Tuning a minibinder against HypA

The target was HypA from Gammaproteobacteria, a hydrogenase maturation factor that helps deliver nickel. The site spanned a helix, a loop and the exposed edge and face of a beta sheet.

Target sequence: MHELSLCQQLLAIVQEQALLQGYRRIKTIYLAVGTLALLEKSAMNLSFDVCAKGTIAEGAELKYVDVPATATCQACQLVVTIHQRYQACPYCHQYLLHVQQGNELIIKAMEAY

Starting binder sequence: MIKFSESKDYLTIEDDGETYRFKKVSRSLNSNNWLYIRDGDYEKDDKPSKAKIMLALLSYILQ

The two are predicted to dock like this:
Amino acid sequence: MHELSLCQQLLAIVQEQALLQGYRRIKTIYLAVGTLALLEKSAMNLSFDVCAKGTIAEGAELKYVDVPATATCQACQLVVTIHQRYQACPYCHQYLLHVQQGNELIIKAMEAY
Amino acid sequence: MIKFSESKDYLTIEDDGETYRFKKVSRSLNSNNWLYIRDGDYEKDDKPSKAKIMLALLSYILQ
Repeated sequence: MHELSLCQQLLAIVQEQALLQGYRRIKTIYLAVGTLALLEKSAMNLSFDVCAKGTIAEGAELKYVDVPATATCQACQLVVTIHQRYQACPYCHQYLLHVQQGNELIIKAMEAY
Repeated sequence: MIKFSESKDYLTIEDDGETYRFKKVSRSLNSNNWLYIRDGDYEKDDKPSKAKIMLALLSYILQ
């Protein structure tokens, strides 16, 4: 399951960083979600509840912030915002975009104590 | 009047004389090295302005 694997990786990172910094509990995790990431948030929340049981992240809230996807046009080398993987470059109108970001989930912040 | 100041290890947000400090730690799930952890004892400090400050943080770092 895609969300389960992401959740396990998320927990490994946040637990390691929280423990290294001396925190005992994780309260909130803020996630930037690329518009092309195809993340099912309800499935992610369910997977997180399962994975976090018995850890310092148990009961923590996941908060999501959607971020625009960007791509580099291979013709004009500009970085552009995109809404679909396969769209024309808005400047040169060629279909030569390579996705730079917006297809991933990124941990941006957390609140811990 | 939200003000940002950033150093190697910390991002500080000042609002109306209050200071919120976030430790910068470089880990992410995929390709990003940025993680911001609120630094300080806020376990009991759940002020109404917290949501405003976290939104400001996210807007700043996601620009």

The 63-residue binder paired its fourth strand with the target's edge strand at K108 and M110. Its third strand lay by the target helix at Q17 and Q21, and its own helix covered the target sheet near Y30 and V65. All structures and outcomes here were computed, with effects inferred by comparing modelled complexes rather than measured. Each trial mutated the current lead, initially the starting binder.

Trial 1 made W34->I in the fourth strand, where the tryptophan only grazed target I107 and K108. Predicted affinity was essentially unchanged, and the mutation was not kept. Isoleucine brushed K108 alone, suggesting that the large ring had contributed little.

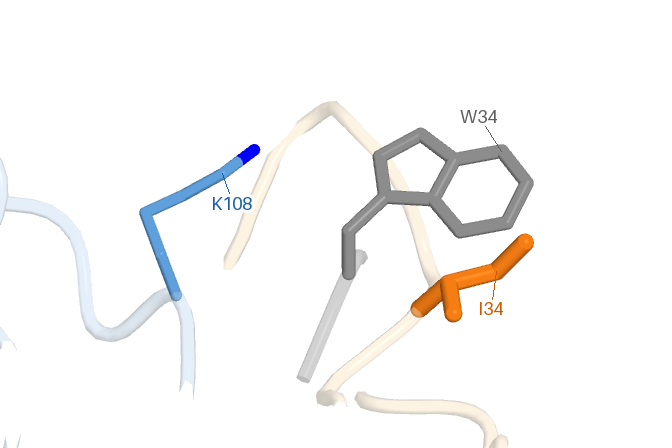
W34->I near target K108, with the old side chain in gray, the new one in orange and target residues in blue. In every panel, a dashed line is a polar contact in that particular model; a bond that most other predictions lack is treated as absent in the text.

Trial 2 tested I37->F in the same strand, where isoleucine rested against target Y23 and M110. Predicted affinity stayed about level, so the lead stood. The complex was too uncertain to show whether the ring fitted this hydrophobic patch.

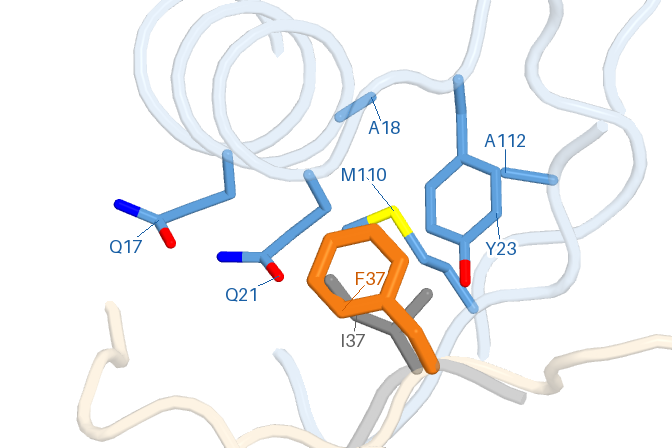
I37->F among target Q21, Y23, M110 and A112.

Trial 3 introduced V25->S in the third strand, replacing a valine that lay against target Q17 and Q21. Predicted affinity was lower, and valine stayed. No reliable arrangement emerged, but the small, polar serine probably covered the glutamines' carbon chains less well, and it is also a weaker strand former.

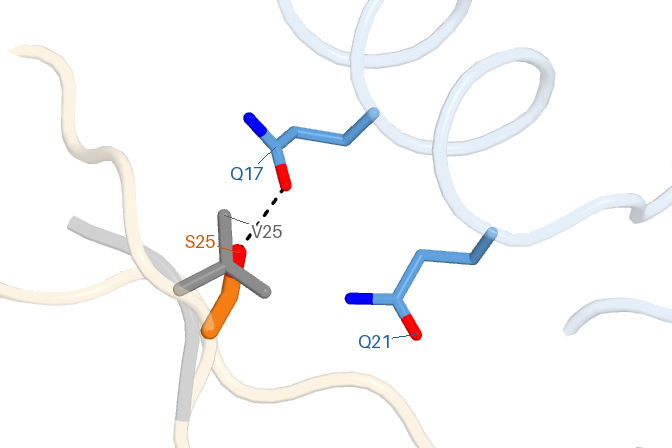
V25->S beside target Q17 and Q21.

Trial 4 made R27->K at a binder loop position with no persistent target contact. The exchange made little difference to predicted affinity and was dropped. The lysine just reached target I13, apparently gaining little by offering another charged side chain to a nonpolar residue.

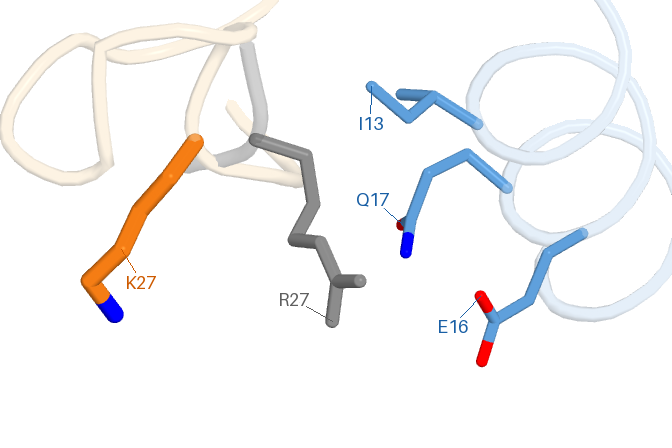
R27->K near target I13, E16 and Q17.

Trial 5 tested L35->Y in the fourth strand, where leucine nestled among target Q17, I107, A109 and M110. The variant had lower predicted affinity and was discarded. Its placement was uncertain, though a rigid ring with a hydroxyl may be hard to fit between the target's helix and strand.

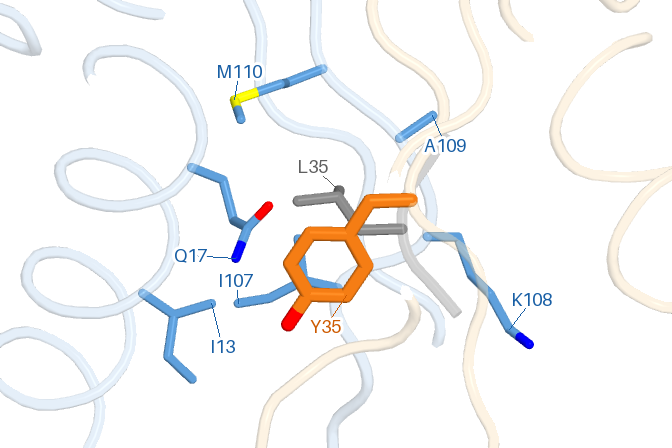
L35->Y among target Q17, I107, A109 and M110.

Trial 6 combined V25->I with E43->I. The valine contacted target Q17 and Q21, and the loop glutamate touched target Y113. With predicted affinity about the same, neither mutation was retained. Binder I25 preserved both glutamine contacts, consistent with a preference for a branched hydrophobic residue there, while I43 no longer held Y113.

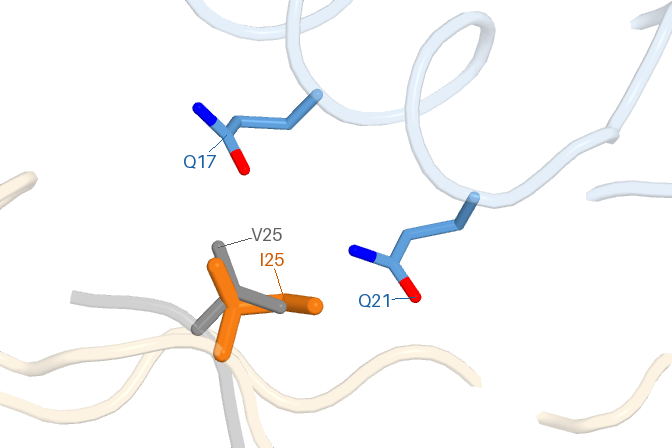
V25->I beside target Q17 and Q21.

Trial 7 made L62->I near the end of the binder helix, where leucine met target V65 and K108. Predicted affinity hardly moved, and the lead was unchanged. Isoleucine contacted target V67 instead. Backbone hydrogen bonds to target A112 appeared while the bond from binder K23 to target Q21 vanished, so gains and losses may have balanced.

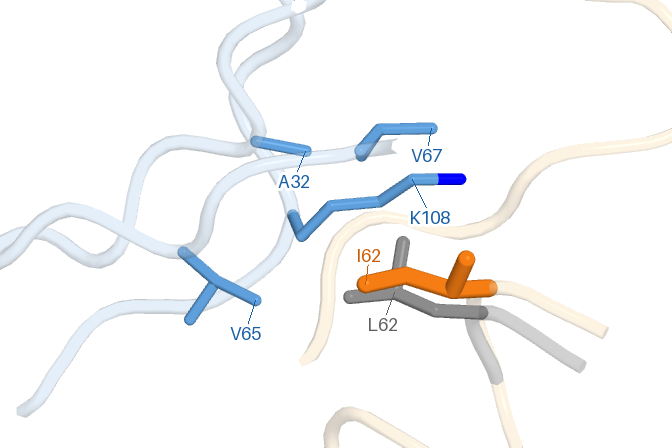
L62->I near target V65, V67 and K108.

Trial 8 introduced R27->L, replacing the loop arginine that lacked a stable partner. Predicted affinity was higher, and this variant became the current lead. Leucine settled against target I13 and Q17, while binder L29 lost its contact with I13 and binder D39 gained one with target Y23. Since lysine had brought no gain, the likely benefit was a nonpolar side chain covering the target helix.

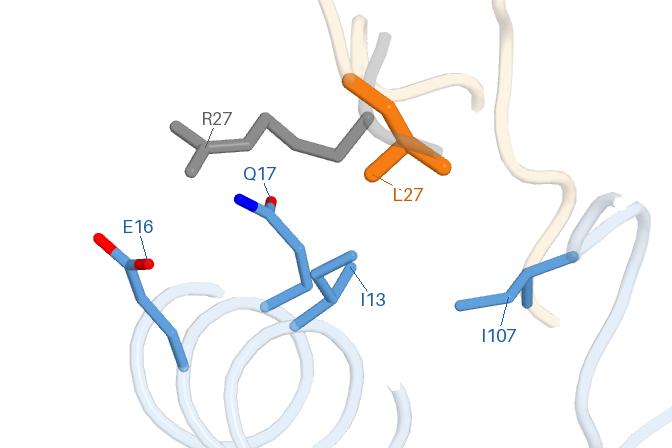
R27->L beside target I13, Q17 and I107.

Trial 9 paired L29->G with D39->K. The loop leucine now had no lasting target contact, and the aspartate, in the fourth strand, leaned on target Y23. The pair gave higher predicted affinity, and both were carried forward. Binder G29 made no steady contact and K39 still met Y23. Elsewhere, binder L62 reached target V67 and binder V25 lost target Q21. These shifts did not clearly explain the gain, and neither mutation could be credited alone.

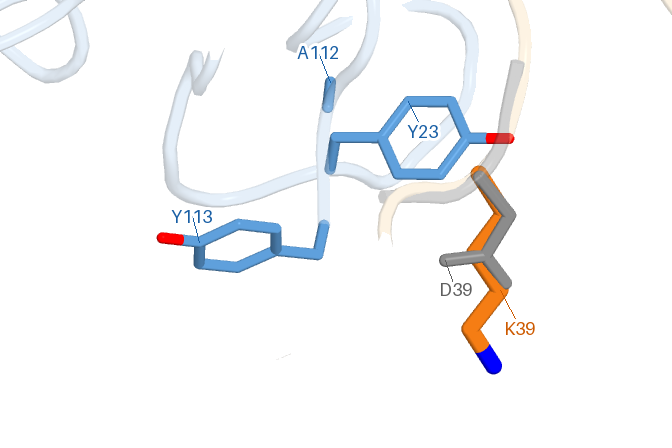
D39->K near target Y23, A112 and Y113.

Trial 10 combined K39->I, K44->Y and I61->D. Binder K39 touched target Y23, the loop residue K44 had no regular partner, and I61, in the helix, lay against target K108. Predicted affinity came out lower, and all three were rejected. Binder D61 formed a salt bridge with K108, but I39 scarcely reached Y23 and Y44 found no partner. The backbone bonds from binder R38 and G40 to target A112, present in the lead, were lost. Weaker strand pairing may have outweighed the new charge pair.

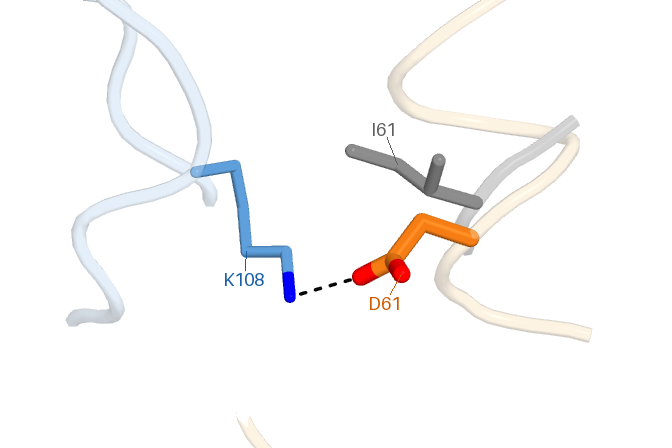
I61->D beside target K108.

Trial 11 made K50->G and M54->L in the binder helix. The lysine formed a salt bridge with target E111 while sitting near the like-charged target K27, and the methionine rested on target Y30. Predicted affinity was far lower, so the lead was kept. Leucine still contacted Y30 and also met E111, whereas glycine made no steady contact. Losing the salt bridge and placing flexible glycine in a helix were plausible causes, although the two mutations were not separated.

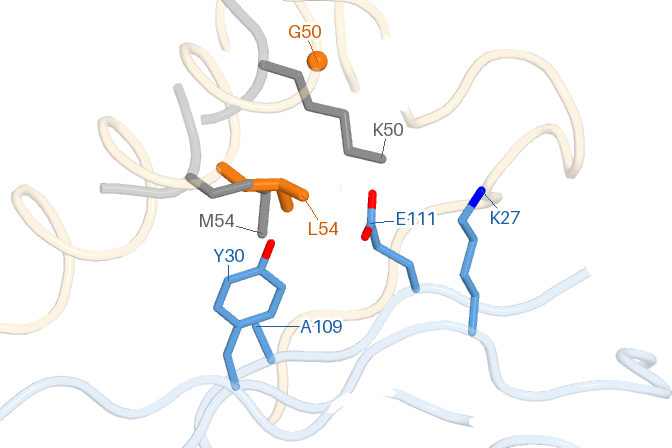
K50->G and M54->L near target K27, Y30 and E111.

Trial 12 tested R38->E in the fourth strand. The arginine's backbone hydrogen-bonded to target M110 and A112, and its side chain formed a salt bridge with target E111. The variant was dropped, with much lower predicted affinity. The complex could not be modelled reliably, but reversing the charge probably turned attraction to E111 into repulsion beside the paired strands.

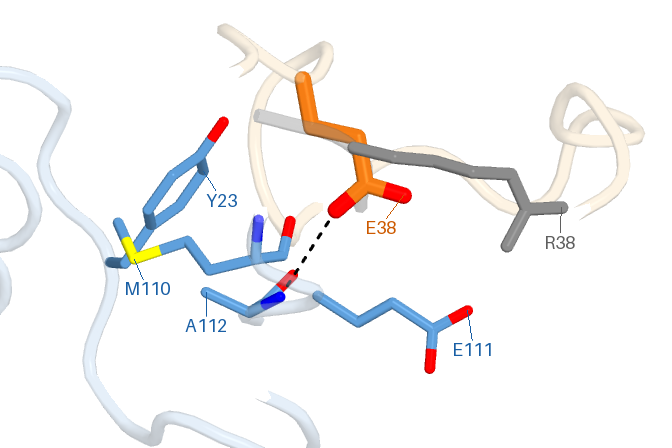
R38->E beside target M110, E111 and A112.

Trial 13 joined L35->H with D46->N. The leucine contacted target Q17 and A109, while the loop aspartate had no consistent partner. Predicted affinity was again far lower, and neither mutation survived. There was no dependable structure to inspect. A polar ring in the leucine's place was the likelier problem, given the earlier tyrosine result, but a contribution from binder N46 could not be excluded.

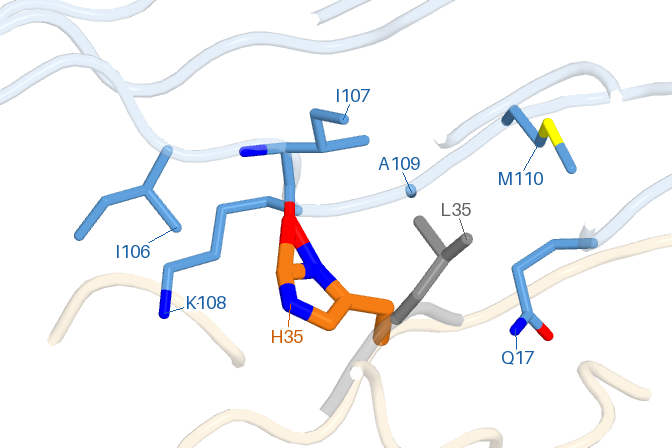
L35->H among target Q17, I107, A109 and M110.

Trial 14 made K50->R, replacing the helix lysine that paired with target E111 near target K27. The result was higher predicted affinity and a new lead. Arginine kept the salt bridge and added hydrogen bonds to target T28 and Y30, despite lying near the positive target K27 and K63. Binder R38 and M54 also came against E111, and binder D45 against target K27. The broad guanidinium group probably helped by engaging several partners at once.

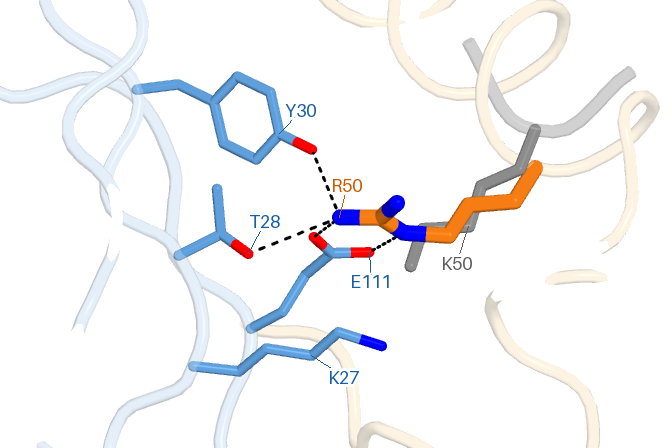
K50->R among target K27, T28, Y30 and E111.

Trial 15 combined W34->I, Y42->P and S49->A. The tryptophan skimmed target I107 and K108, the loop tyrosine touched target Y113, and the helix serine had no stable contact. Predicted affinity was higher, and all three entered the lead. Binder I34 remained marginal, and neither P42 nor A49 held the target, so contacts did not explain the gain. Proline may have stiffened the loop and alanine favored the helix. W34->I alone had been neutral in the starting binder.

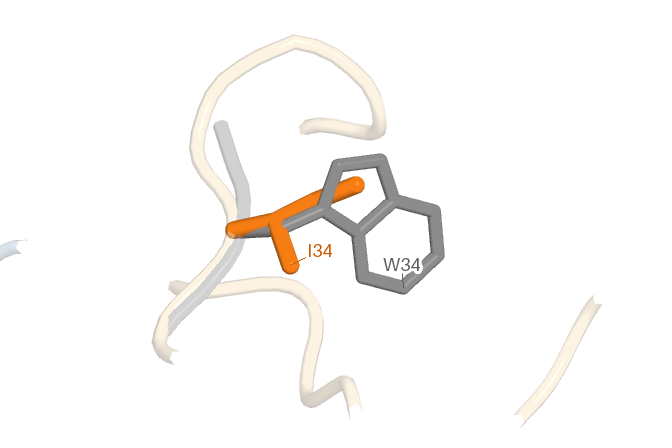
W34->I, with no target residue close enough to be drawn.

Trial 16 introduced S31->P at a loop position without a steady target partner. Predicted affinity was much as before, and serine was retained. The proline likewise stayed clear of the target, and a new contact between binder P42 and target Y113 brought no evident benefit.

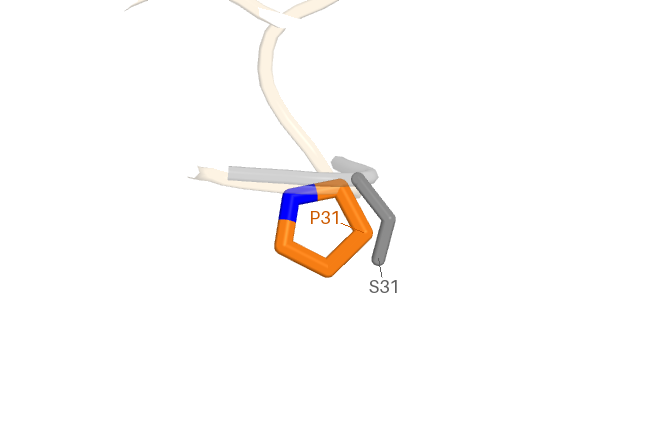
S31->P, with no target residue near enough to be shown.

Trial 17 made L27->F, L35->I and Y36->R. Binder L27 covered target I13 and Q17, and L35 met target Q17 and A109. Binder Y36 lay against A109 and formed backbone hydrogen bonds with target K108 and M110. Predicted affinity was far lower, and the set was rejected. The model was too uncertain to assign blame. Reshaping both leucines may have spoiled their fit, and the arginine may have been repelled by nearby K108.

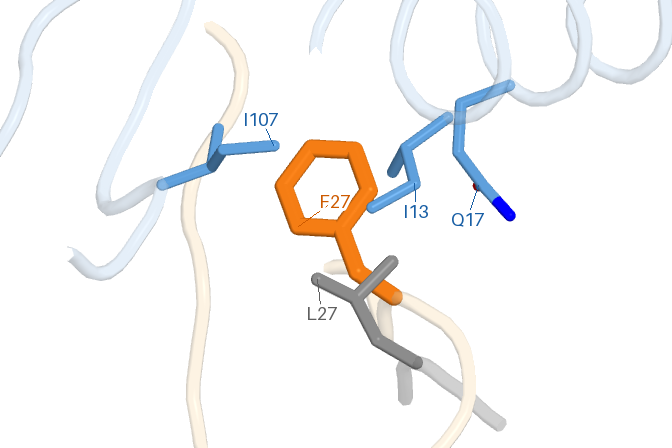
L27->F near target I13, Q17 and I107.

The best design came from trial 15 and carried R27->L, L29->G, W34->I, D39->K, Y42->P, S49->A and K50->R. Its predicted affinity was far higher than that of the starting binder, and its interface was modelled with confidence.

Final binder sequence: MIKFSESKDYLTIEDDGETYRFKKVSLSGNSNNILYIRKGDPEKDDKPARAKIMLALLSYILQ

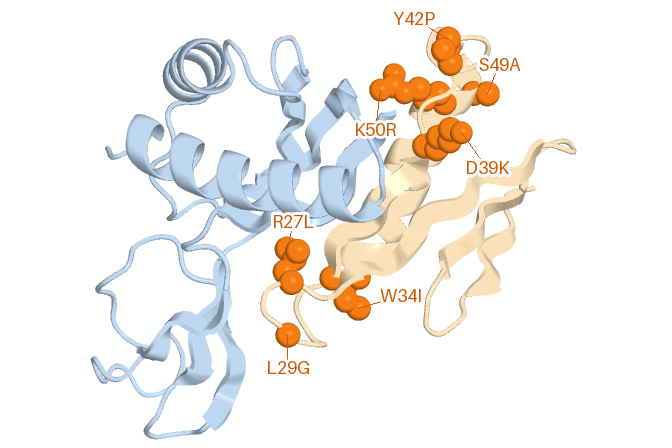
The final complex, with the target in pale blue, the binder in pale orange and side chains that differ from the start as orange spheres.

The predictions favored a binder that extended HypA's sheet, with the backbone of binder Y36, R38 and G40 bonded to target K108, M110 and A112. Toward the target helix, they favored aliphatic side chains: valine or isoleucine at binder position 25 against Q17, leucine at 27 over I13, and leucine at 35 between Q17 and A109. Target E111 called for positive partners, namely arginine at binder positions 38 and 50, with the latter also bonding to target T28 and Y30. Binder I37 covered target Y23 and M110, while the hydrophobic helix residues M54, L58, I61 and L62 covered target Y30, V65, V67 and K108.

The predictions argued against serine at binder position 25, tyrosine at 35 and, most strongly, glutamate at 38. Histidine or isoleucine at 35, glycine at 50 and aspartate at 61 also warranted caution, although each was tested only alongside other mutations.